Substitutions in a nanobody designed against YedF

The target is the bacterial sulfurtransferase-like selenium metabolism protein YedF: MTLLDLSDLRASLEEKDSATMEVDVRGLNCPLPVIKTKNALDALQDGELTVIIERRDGCENVMRFAAGRGCESRVEERDGLFHVTIRKEQPPREDEHAASPAPAPDAVAASAFGRAAAERVPAATPTTPASTAQKGPVIILITSTRLGSGSDELGTVLMKAFLNTLGEAESRPAQILFLNEGVGLTTEGSEVLDTLCQLERSGVGICSCGTCLDYYHLKDKLRVGVVTNMYDTVNTLLAAANVIKI

The starting nanobody, numbered sequentially along the chain, is: QVQLVESGGGSVQAGGSLRLSCAASGNISDGIIIGWFRQAPGKEREGVAALQVGYDRPYYADSVKGRFTVSLDNAKNTVYLQMNSLKPEDTALYYCAAKDLRFYYAILQAEGYGYWGQGTQVTVSA

Predicted structure:
Amino acid sequence: MTLLDLSDLRASLEEKDSATMEVDVRGLNCPLPVIKTKNALDALQDGELTVIIERRDGCENVMRFAAGRGCESRVEERDGLFHVTIRKEQPPREDEHAASPAPAPDAVAASAFGRAAAERVPAATPTTPASTAQKGPVIILITSTRLGSGSDELGTVLMKAFLNTLGEAESRPAQILFLNEGVGLTTEGSEVLDTLCQLERSGVGICSCGTCLDYYHLKDKLRVGVVTNMYDTVNTLLAAANVIKI
Amino acid sequence: QVQLVESGGGSVQAGGSLRLSCAASGNISDGIIIGWFRQAPGKEREGVAALQVGYDRPYYADSVKGRFTVSLDNAKNTVYLQMNSLKPEDTALYYCAAKDLRFYYAILQAEGYGYWGQGTQVTVSA
Repeated sequence: MTLLDLSDLRASLEEKDSATMEVDVRGLNCPLPVIKTKNALDALQDGELTVIIERRDGCENVMRFAAGRGCESRVEERDGLFHVTIRKEQPPREDEHAASPAPAPDAVAASAFGRAAAERVPAATPTTPASTAQKGPVIILITSTRLGSGSDELGTVLMKAFLNTLGEAESRPAQILFLNEGVGLTTEGSEVLDTLCQLERSGVGICSCGTCLDYYHLKDKLRVGVVTNMYDTVNTLLAAANVIKI
Repeated sequence: QVQLVESGGGSVQAGGSLRLSCAASGNISDGIIIGWFRQAPGKEREGVAALQVGYDRPYYADSVKGRFTVSLDNAKNTVYLQMNSLKPEDTALYYCAAKDLRFYYAILQAEGYGYWGQGTQVTVSA
């Protein structure tokens, strides 16, 4: 029996088969880029996965996902596209405690909020300066057209008063997120549209849940702000310095 | 992927008009935000106008409201910025930019935009 004559060929074939994969997520909306990356990475035994992404926030999400999996990643930007390469090594044994969630690299989110020049500061991106660089915004979350529970009439009056007073406050939230019944405030017929428009002009993001607008048949009736989704809503709330639910 | 190419810049006298075009190639899906930004020499880049694809609701900076109109031609995947009653203060390098639905800032804040064109120069003489 001739030993070792086939071992070099076998190793070369195995390395070639398990060494590279490529996934193109151009044109896909959140959360599809991360989902496709997950599926491809799960299928890869070991080797490298390259993900082709057109948007910076998709790139950041994929890199954050890879870090959560304990995988090293790197990014190259070419011709307006991001090429994220994720290195997967042999997975740990199933009985190991690998379920500890890696801390989200909030420095990446802070870098994403920075100026364009801050985009090219990779050391700040992975080096979570958690206590000193927590610059997350103040977010107001509104889930009803009424402020509080009790009298509907009073709750409606209080919501108007709150939003009007917010327009005169010394500081502003970064965003007001409207979910569930709250999307009634950003749509046709709302008594607070002028107030919300003034807040938006002052720099406040006004965001309404798309699924909620669809449920209430209000998508074509949105009159202020933009439509968002649950994935971005959750990430915004998790990255906030303070969330004020009304 | 989204690639953005601006065109239509040039020189014009005050009171004149120009129309800028931002041709987008690749997939533009509902929910993507396309914005126009400008940067004058020695100044910071500022938001001018924006729209969210799939929704008929444009946004304008106060300094251009009533004079500029942003619109989308879905058939051509092109966003237009119609600039009327131009002033010397409108002189700047104009950029088209795009962002998806992740949003930590207002629609006219550049920090939220992940893809940028090369820019087209607009010069308004007195």

All structures and effects on binding described here come from a computer model, and none has been measured.

The first trial puts isoleucine in place of Arg57 in the nanobody's CDR2 and aspartate in place of Gly114 in CDR3, and it ranks worse than the starting design. Arg57 lies against the target's Arg223 and Val224 and hydrogen bonds to the Arg223 backbone, while Gly114 makes no lasting contact. The variant cannot be placed reliably on the target. Isoleucine has no side-chain donor for that bond, but either substitution could be responsible.

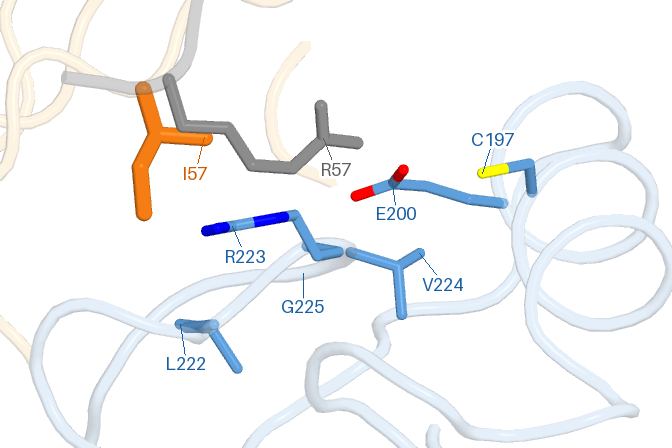
Isoleucine in place of Arg57 near the target's Arg223 and Val224, with the old side chain gray, the new one orange and target residues blue. Only one of the repeated predictions is pictured each time, with dashes for its possible hydrogen bonds; the text counts only contacts that most of the models share.

With tyrosine in place of Gln52 in CDR2 and tryptophan in place of Asp100 in CDR3, predicted binding is again weaker than at the start. Gln52 hydrogen bonds to the backbone of the target's Val227, in a strand, whereas Asp100 has no consistent partner. No convincing complex emerges, perhaps because an aromatic ring cannot reproduce the reach and geometry of the glutamine amide, though the tryptophan may also matter.

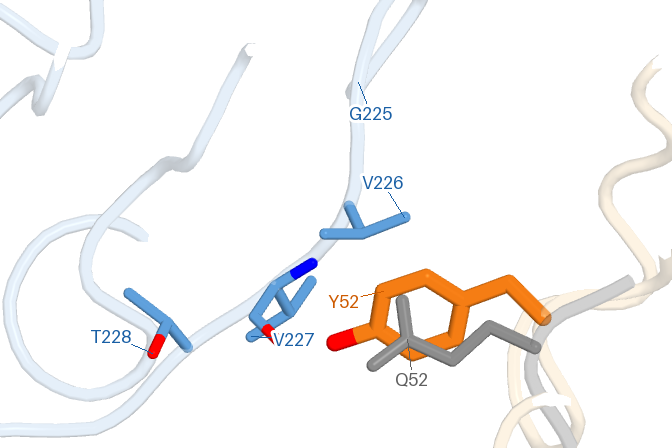
Tyrosine in place of Gln52, overlaid beside the target's Gly225 to Thr228.

Glutamate in place of Ile33, in CDR1, also ranks below the starting design. The isoleucine only grazes the target's Val226, yet the variant has no dependable binding position. A carboxylate beside a valine would give up water without gaining a partner, which may explain why so light a contact matters.

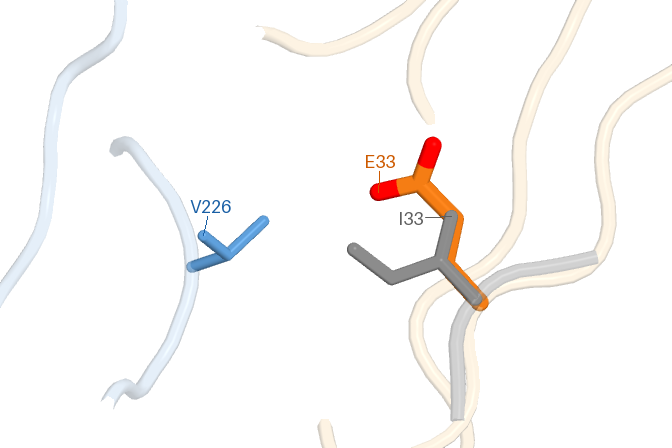
Glutamate in place of Ile33, overlaid next to the target's Val226.

Next comes glycine in place of Tyr105 in CDR3, and predicted binding is stronger. The tyrosine has no stable contact with the target. With glycine the nanobody docks differently, and this position brushes the target's Ala174, Gly203, Val204 and Gly205. Removing the ring probably lets the loop's main chain approach more closely. This becomes the best design so far.

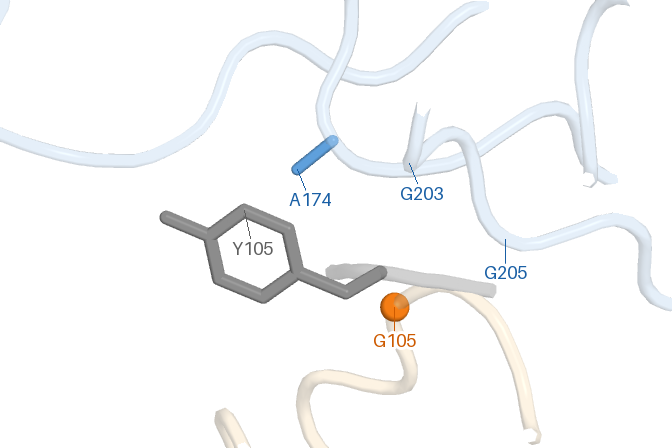
Glycine in place of Tyr105, with the target's Ala174, Gly203 and Gly205.

Leucine in place of Arg57, together with glycine in place of Arg102 in CDR3, ranks better still, and both are kept. Leucine covers the same target residues that arginine now does, Leu222, Arg223 and Val224, while giving up a hydrogen bond to the Gly225 backbone. Position 102 touches the target only lightly before and after. The nanobody shifts, and its Ile107 backbone gains a hydrogen bond to the target's Glu200. Nonpolar packing may be enough at 57, although the gain belongs to the pair.

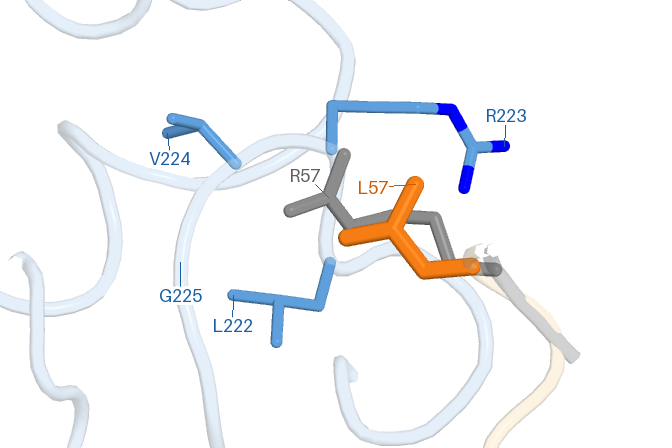
Leucine in place of Arg57, against the target's Leu222 to Gly225.

A trial with threonine in place of Ile33 and tryptophan in place of Tyr59, in CDR2, ranks far worse than the best design so far. Ile33 by now rests on the target's Val226, and Tyr59 lies over the target's Gly225 and hydrogen bonds to its backbone. The model finds no trustworthy placement for the variant. A more polar residue at 33 may be unwelcome, as glutamate was, or tryptophan may be too bulky.

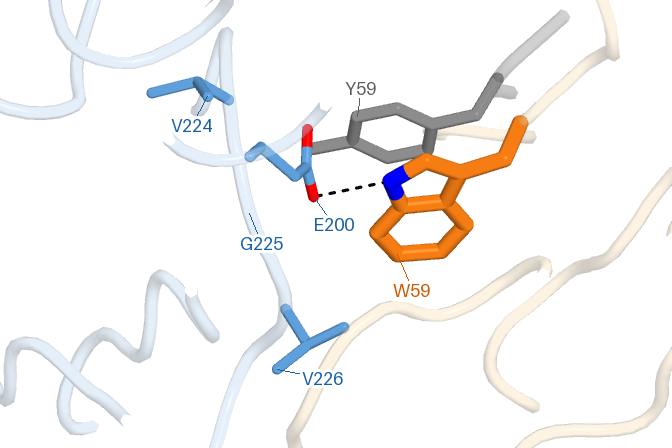
Tryptophan in place of Tyr59, near the target's Val224, Gly225 and Val226.

Valine in place of Ile107 and tyrosine in place of Leu108, both in CDR3, strengthen predicted binding and are carried forward. Leu108 hardly reaches the target's Glu200, but tyrosine packs against Arg201 and hydrogen bonds to the backbone of Glu200, Arg201 and Gly203, at the end of a helix. Position 107 trades its bond to Glu200 for a faint contact with Val226, and the nanobody's Tyr59 leaves Gly225 as the complex adjusts. The tyrosine looks the likelier contributor, though it is not tested alone here.

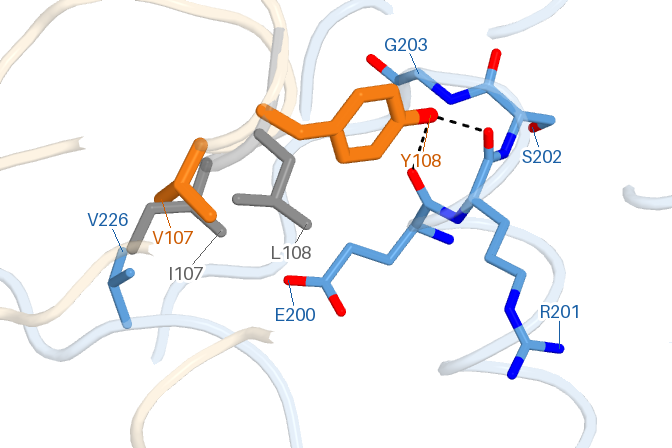
Tyrosine in place of Leu108 and valine in place of Ile107, with the target's Glu200 to Gly203 and Val226.

The following trial has methionine in place of Ile28 in CDR1, lysine in place of Tyr55 in CDR2 and alanine in place of Asp100. It ranks worse than the best design so far. Positions 28 and 100 make no regular contact in either form. Tyr55 spans the target's Lys219 and Val227, while lysine keeps only Val227, and the shifted nanobody also loses the packing of Ile33 on Val226. Swapping a broad ring for a positive charge near Lys219 is a plausible cause.

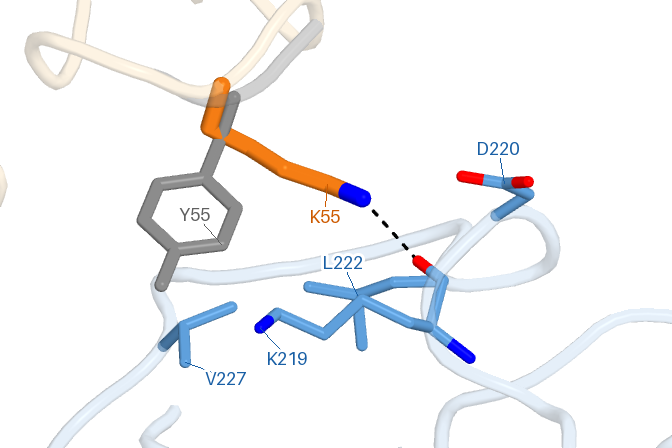
Lysine in place of Tyr55, near the target's Lys219 and Val227.

Glycine in place of Ala106, in CDR3, ranks better and gives the new best design so far. Both residues form a main-chain hydrogen bond with the target's Gly203, and alanine also packs against it. Since a contact is lost, local packing does not explain the gain. The nanobody docks differently, so a second consecutive glycine may allow a more suitable loop shape.

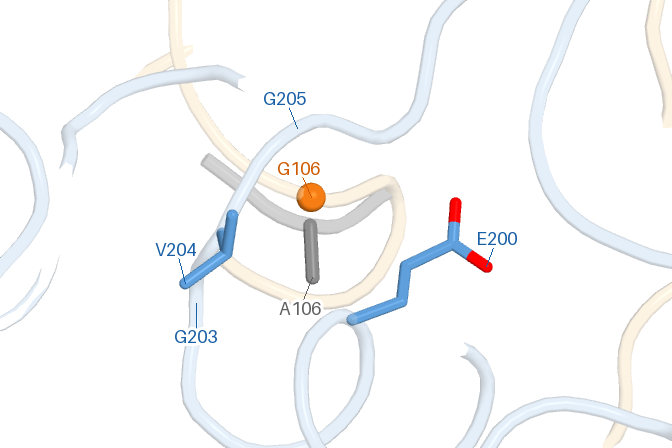
Glycine in place of Ala106, beside the target's Glu200, Gly203, Val204 and Gly205.

Three CDR3 substitutions follow, arginine in place of Leu101, phenylalanine in place of Tyr104 and serine in place of Gly106, and predicted binding is weaker. Arginine turns packing on the target's Asp232 into a salt bridge, and serine adds packing and a hydrogen bond to the Glu200 backbone. Phenylalanine stays in the pocket formed by the target's Pro137, Ile139, Ala174, Gln175 and Thr236, but lacks the hydroxyl that bonds to the backbone of Thr236 and Ala240. The nanobody also shifts, parting its Phe103 from the target's Asn61 and its Gln109 from the Arg201 backbone. These losses may outweigh the new polar contacts.

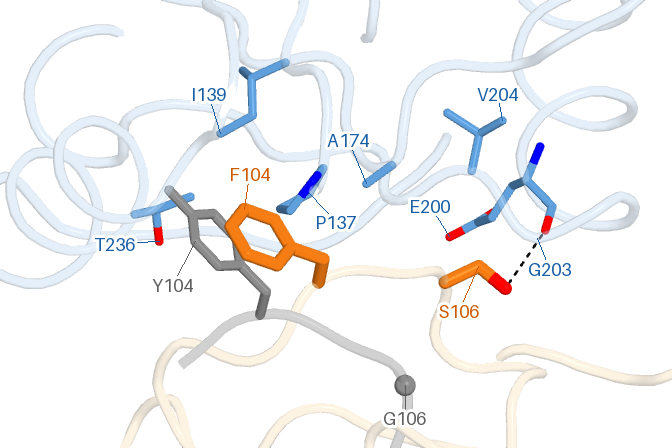
Phenylalanine in place of Tyr104 and serine in place of Gly106, among target residues including Pro137, Ile139, Gly203 and Thr236.

Alanine in place of Tyr59, with arginine in place of Phe103 and valine in place of Gln109 in CDR3, ranks better, and all three are retained. Position 59 gives up the contacts it had regained with the target's Gly225. Position 103 leaves the target's Asn61 and hydrogen bonds to Gln175 through its own backbone. Valine keeps the packing on Gly203 but drops glutamine's bond to the Arg201 backbone. The docking changes, and these contacts offer no clear reason for the improvement, though Tyr59 is evidently dispensable in this combination.

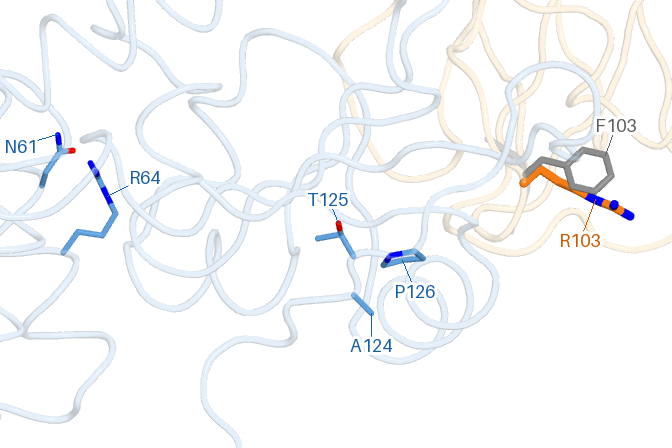
Arginine in place of Phe103, with the target's Asn61, Arg64 and Ala124 to Pro126.

Predicted binding is far weaker with threonine in place of Leu57, proline in place of Leu101 and glutamate in place of Tyr104. Threonine bonds to the target's Gly225 backbone but packs only on Leu222, losing Arg223 and Val224. Proline merely skims Asp232, where leucine sat firmly. Glutamate keeps just Pro137 from the tyrosine's pocket and neither hydrogen bond. Putting a charge at this largely nonpolar site is probably costly, but all three positions lose packing.

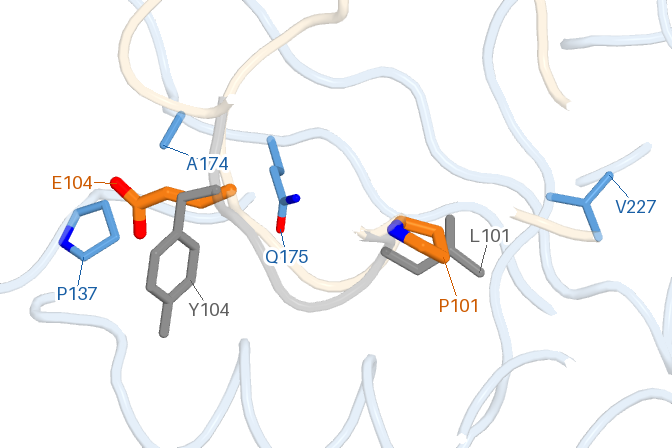
Glutamate in place of Tyr104 and proline in place of Leu101, with the target's Pro137, Ala174, Gln175 and Val227.

Valine in place of Gln52, on its own, ranks far worse than the best design so far. Glutamine here lies along the target's Val226 and Val227 while hydrogen bonding to the Val227 backbone. With valine, which is shorter and has no polar group, the binding position becomes uncertain. The amide seems to anchor CDR2 to this strand.

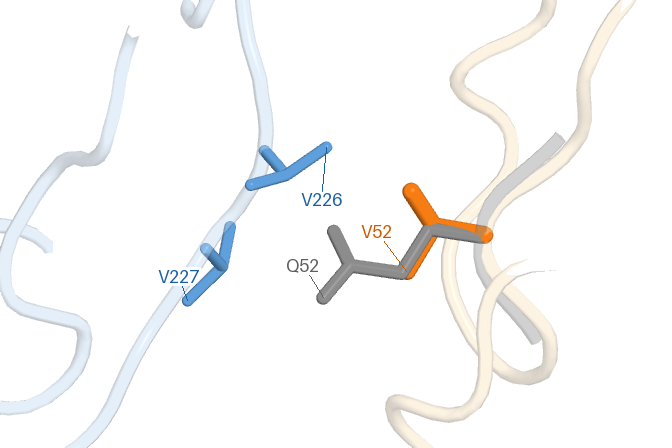
Valine in place of Gln52, overlaid by the target's Val226 and Val227.

Lysine in place of Tyr108 makes predicted binding much weaker. The ring packs against the target's Glu200 and Arg201, whereas lysine finds no lasting contact, even with that glutamate nearby. As the nanobody moves, its framework Asp62 loses packing on Arg201, its Val107 leaves Glu200, and its Tyr104 loses the bond to Ala240. The aromatic ring appears to steady the contacts around it.

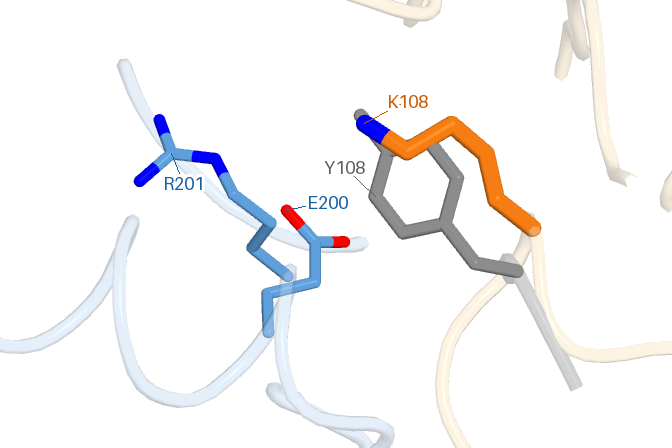
Lysine in place of Tyr108, near the target's Glu200 and Arg201.

With leucine in place of Gln52, the design ranks far below the best so far, and again no reliable complex forms. Leucine is nearer to glutamine in size and should suit the target's two valines, but its side chain cannot bond to the Val227 backbone. Taken with tyrosine and valine, this suggests that the amide matters more than hydrophobic bulk.

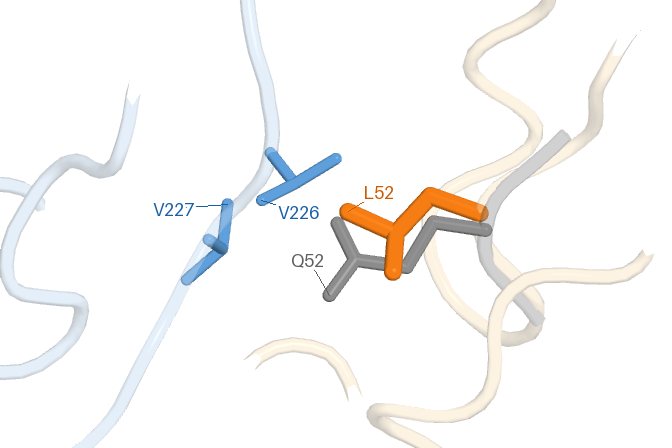
Leucine in place of Gln52, overlaid on the site at the target's Val226 and Val227.

Arginine in place of Leu57 and alanine in place of Gly106 restore two starting residues, and the result ranks worse. Arginine keeps leucine's packing and adds hydrogen bonds to the target's backbone at Arg223 and Gly225. Alanine keeps the Gly203 bond and adds packing on Glu200 and Gly203. However, the nanobody's Asp62 and Val107 lose their packing on Arg201 and Glu200. The extra local contacts may come at the expense of the wider fit, consistent with the earlier preference for glycine at 106.

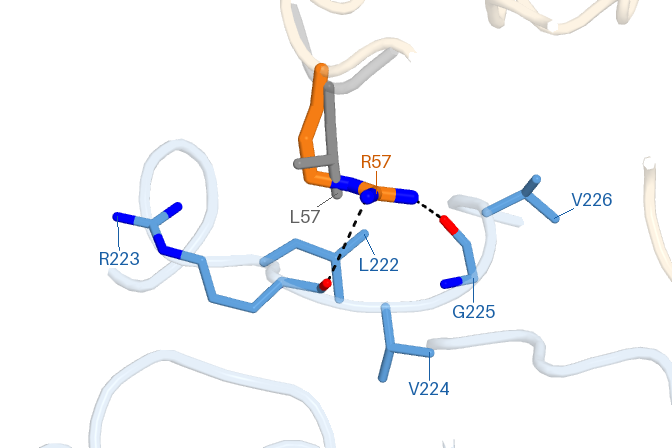
Arginine in place of Leu57, along the target's Leu222 to Val226.

The best design overall is the one from the trial that introduces Ala59, Arg103 and Val109, and it also carries Leu57, Gly102, Gly105, Gly106, Val107 and Tyr108. It ranks far better than the start, and its interface is predicted with confidence.

Its sequence is: QVQLVESGGGSVQAGGSLRLSCAASGNISDGIIIGWFRQAPGKEREGVAALQVGYDLPAYADSVKGRFTVSLDNAKNTVYLQMNSLKPEDTALYYCAAKDLGRYGGVYVAEGYGYWGQGTQVTVSA

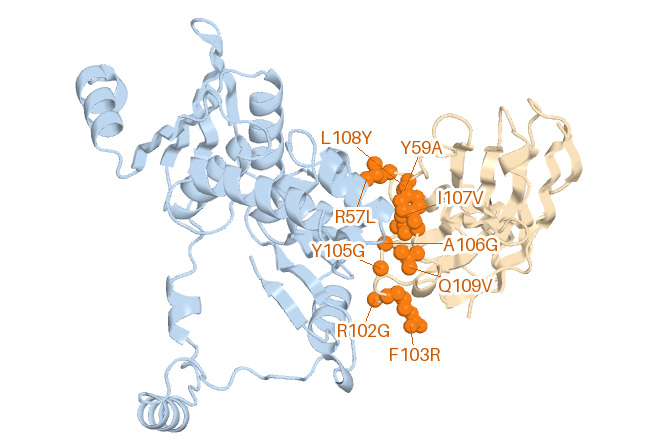
The final complex, with the target pale blue, the nanobody pale orange and side chains that differ from the start as orange spheres.

Against YedF, the predictions favor a binder that pairs nonpolar packing with hydrogen bonds to the target's backbone. On one side, that means glutamine at 52 to bond with the target's Val227, and a hydrophobic residue at 33 beside Val226. Tyr55 on Val227 and Leu57 along Leu222 to Val224 are also favored, though only on evidence from combined substitutions.

In CDR3, the predictions favor tyrosine at 104, with its ring in the target's Pro137 and Ile139 pocket and its hydroxyl toward Thr236 and Ala240, although it is never varied alone. Glycines at 105 and 106 let the main chain bond to the target's Ala174 and Gly203. Tyrosine at 108 covers Glu200 and Arg201, and the nanobody's Asp62 forms a salt bridge with that arginine. The changes to avoid are losing the amide at 52, placing charge at 33, 108 or probably 104, and adding side chains at 105 or 106, even where they seem to offer more contact.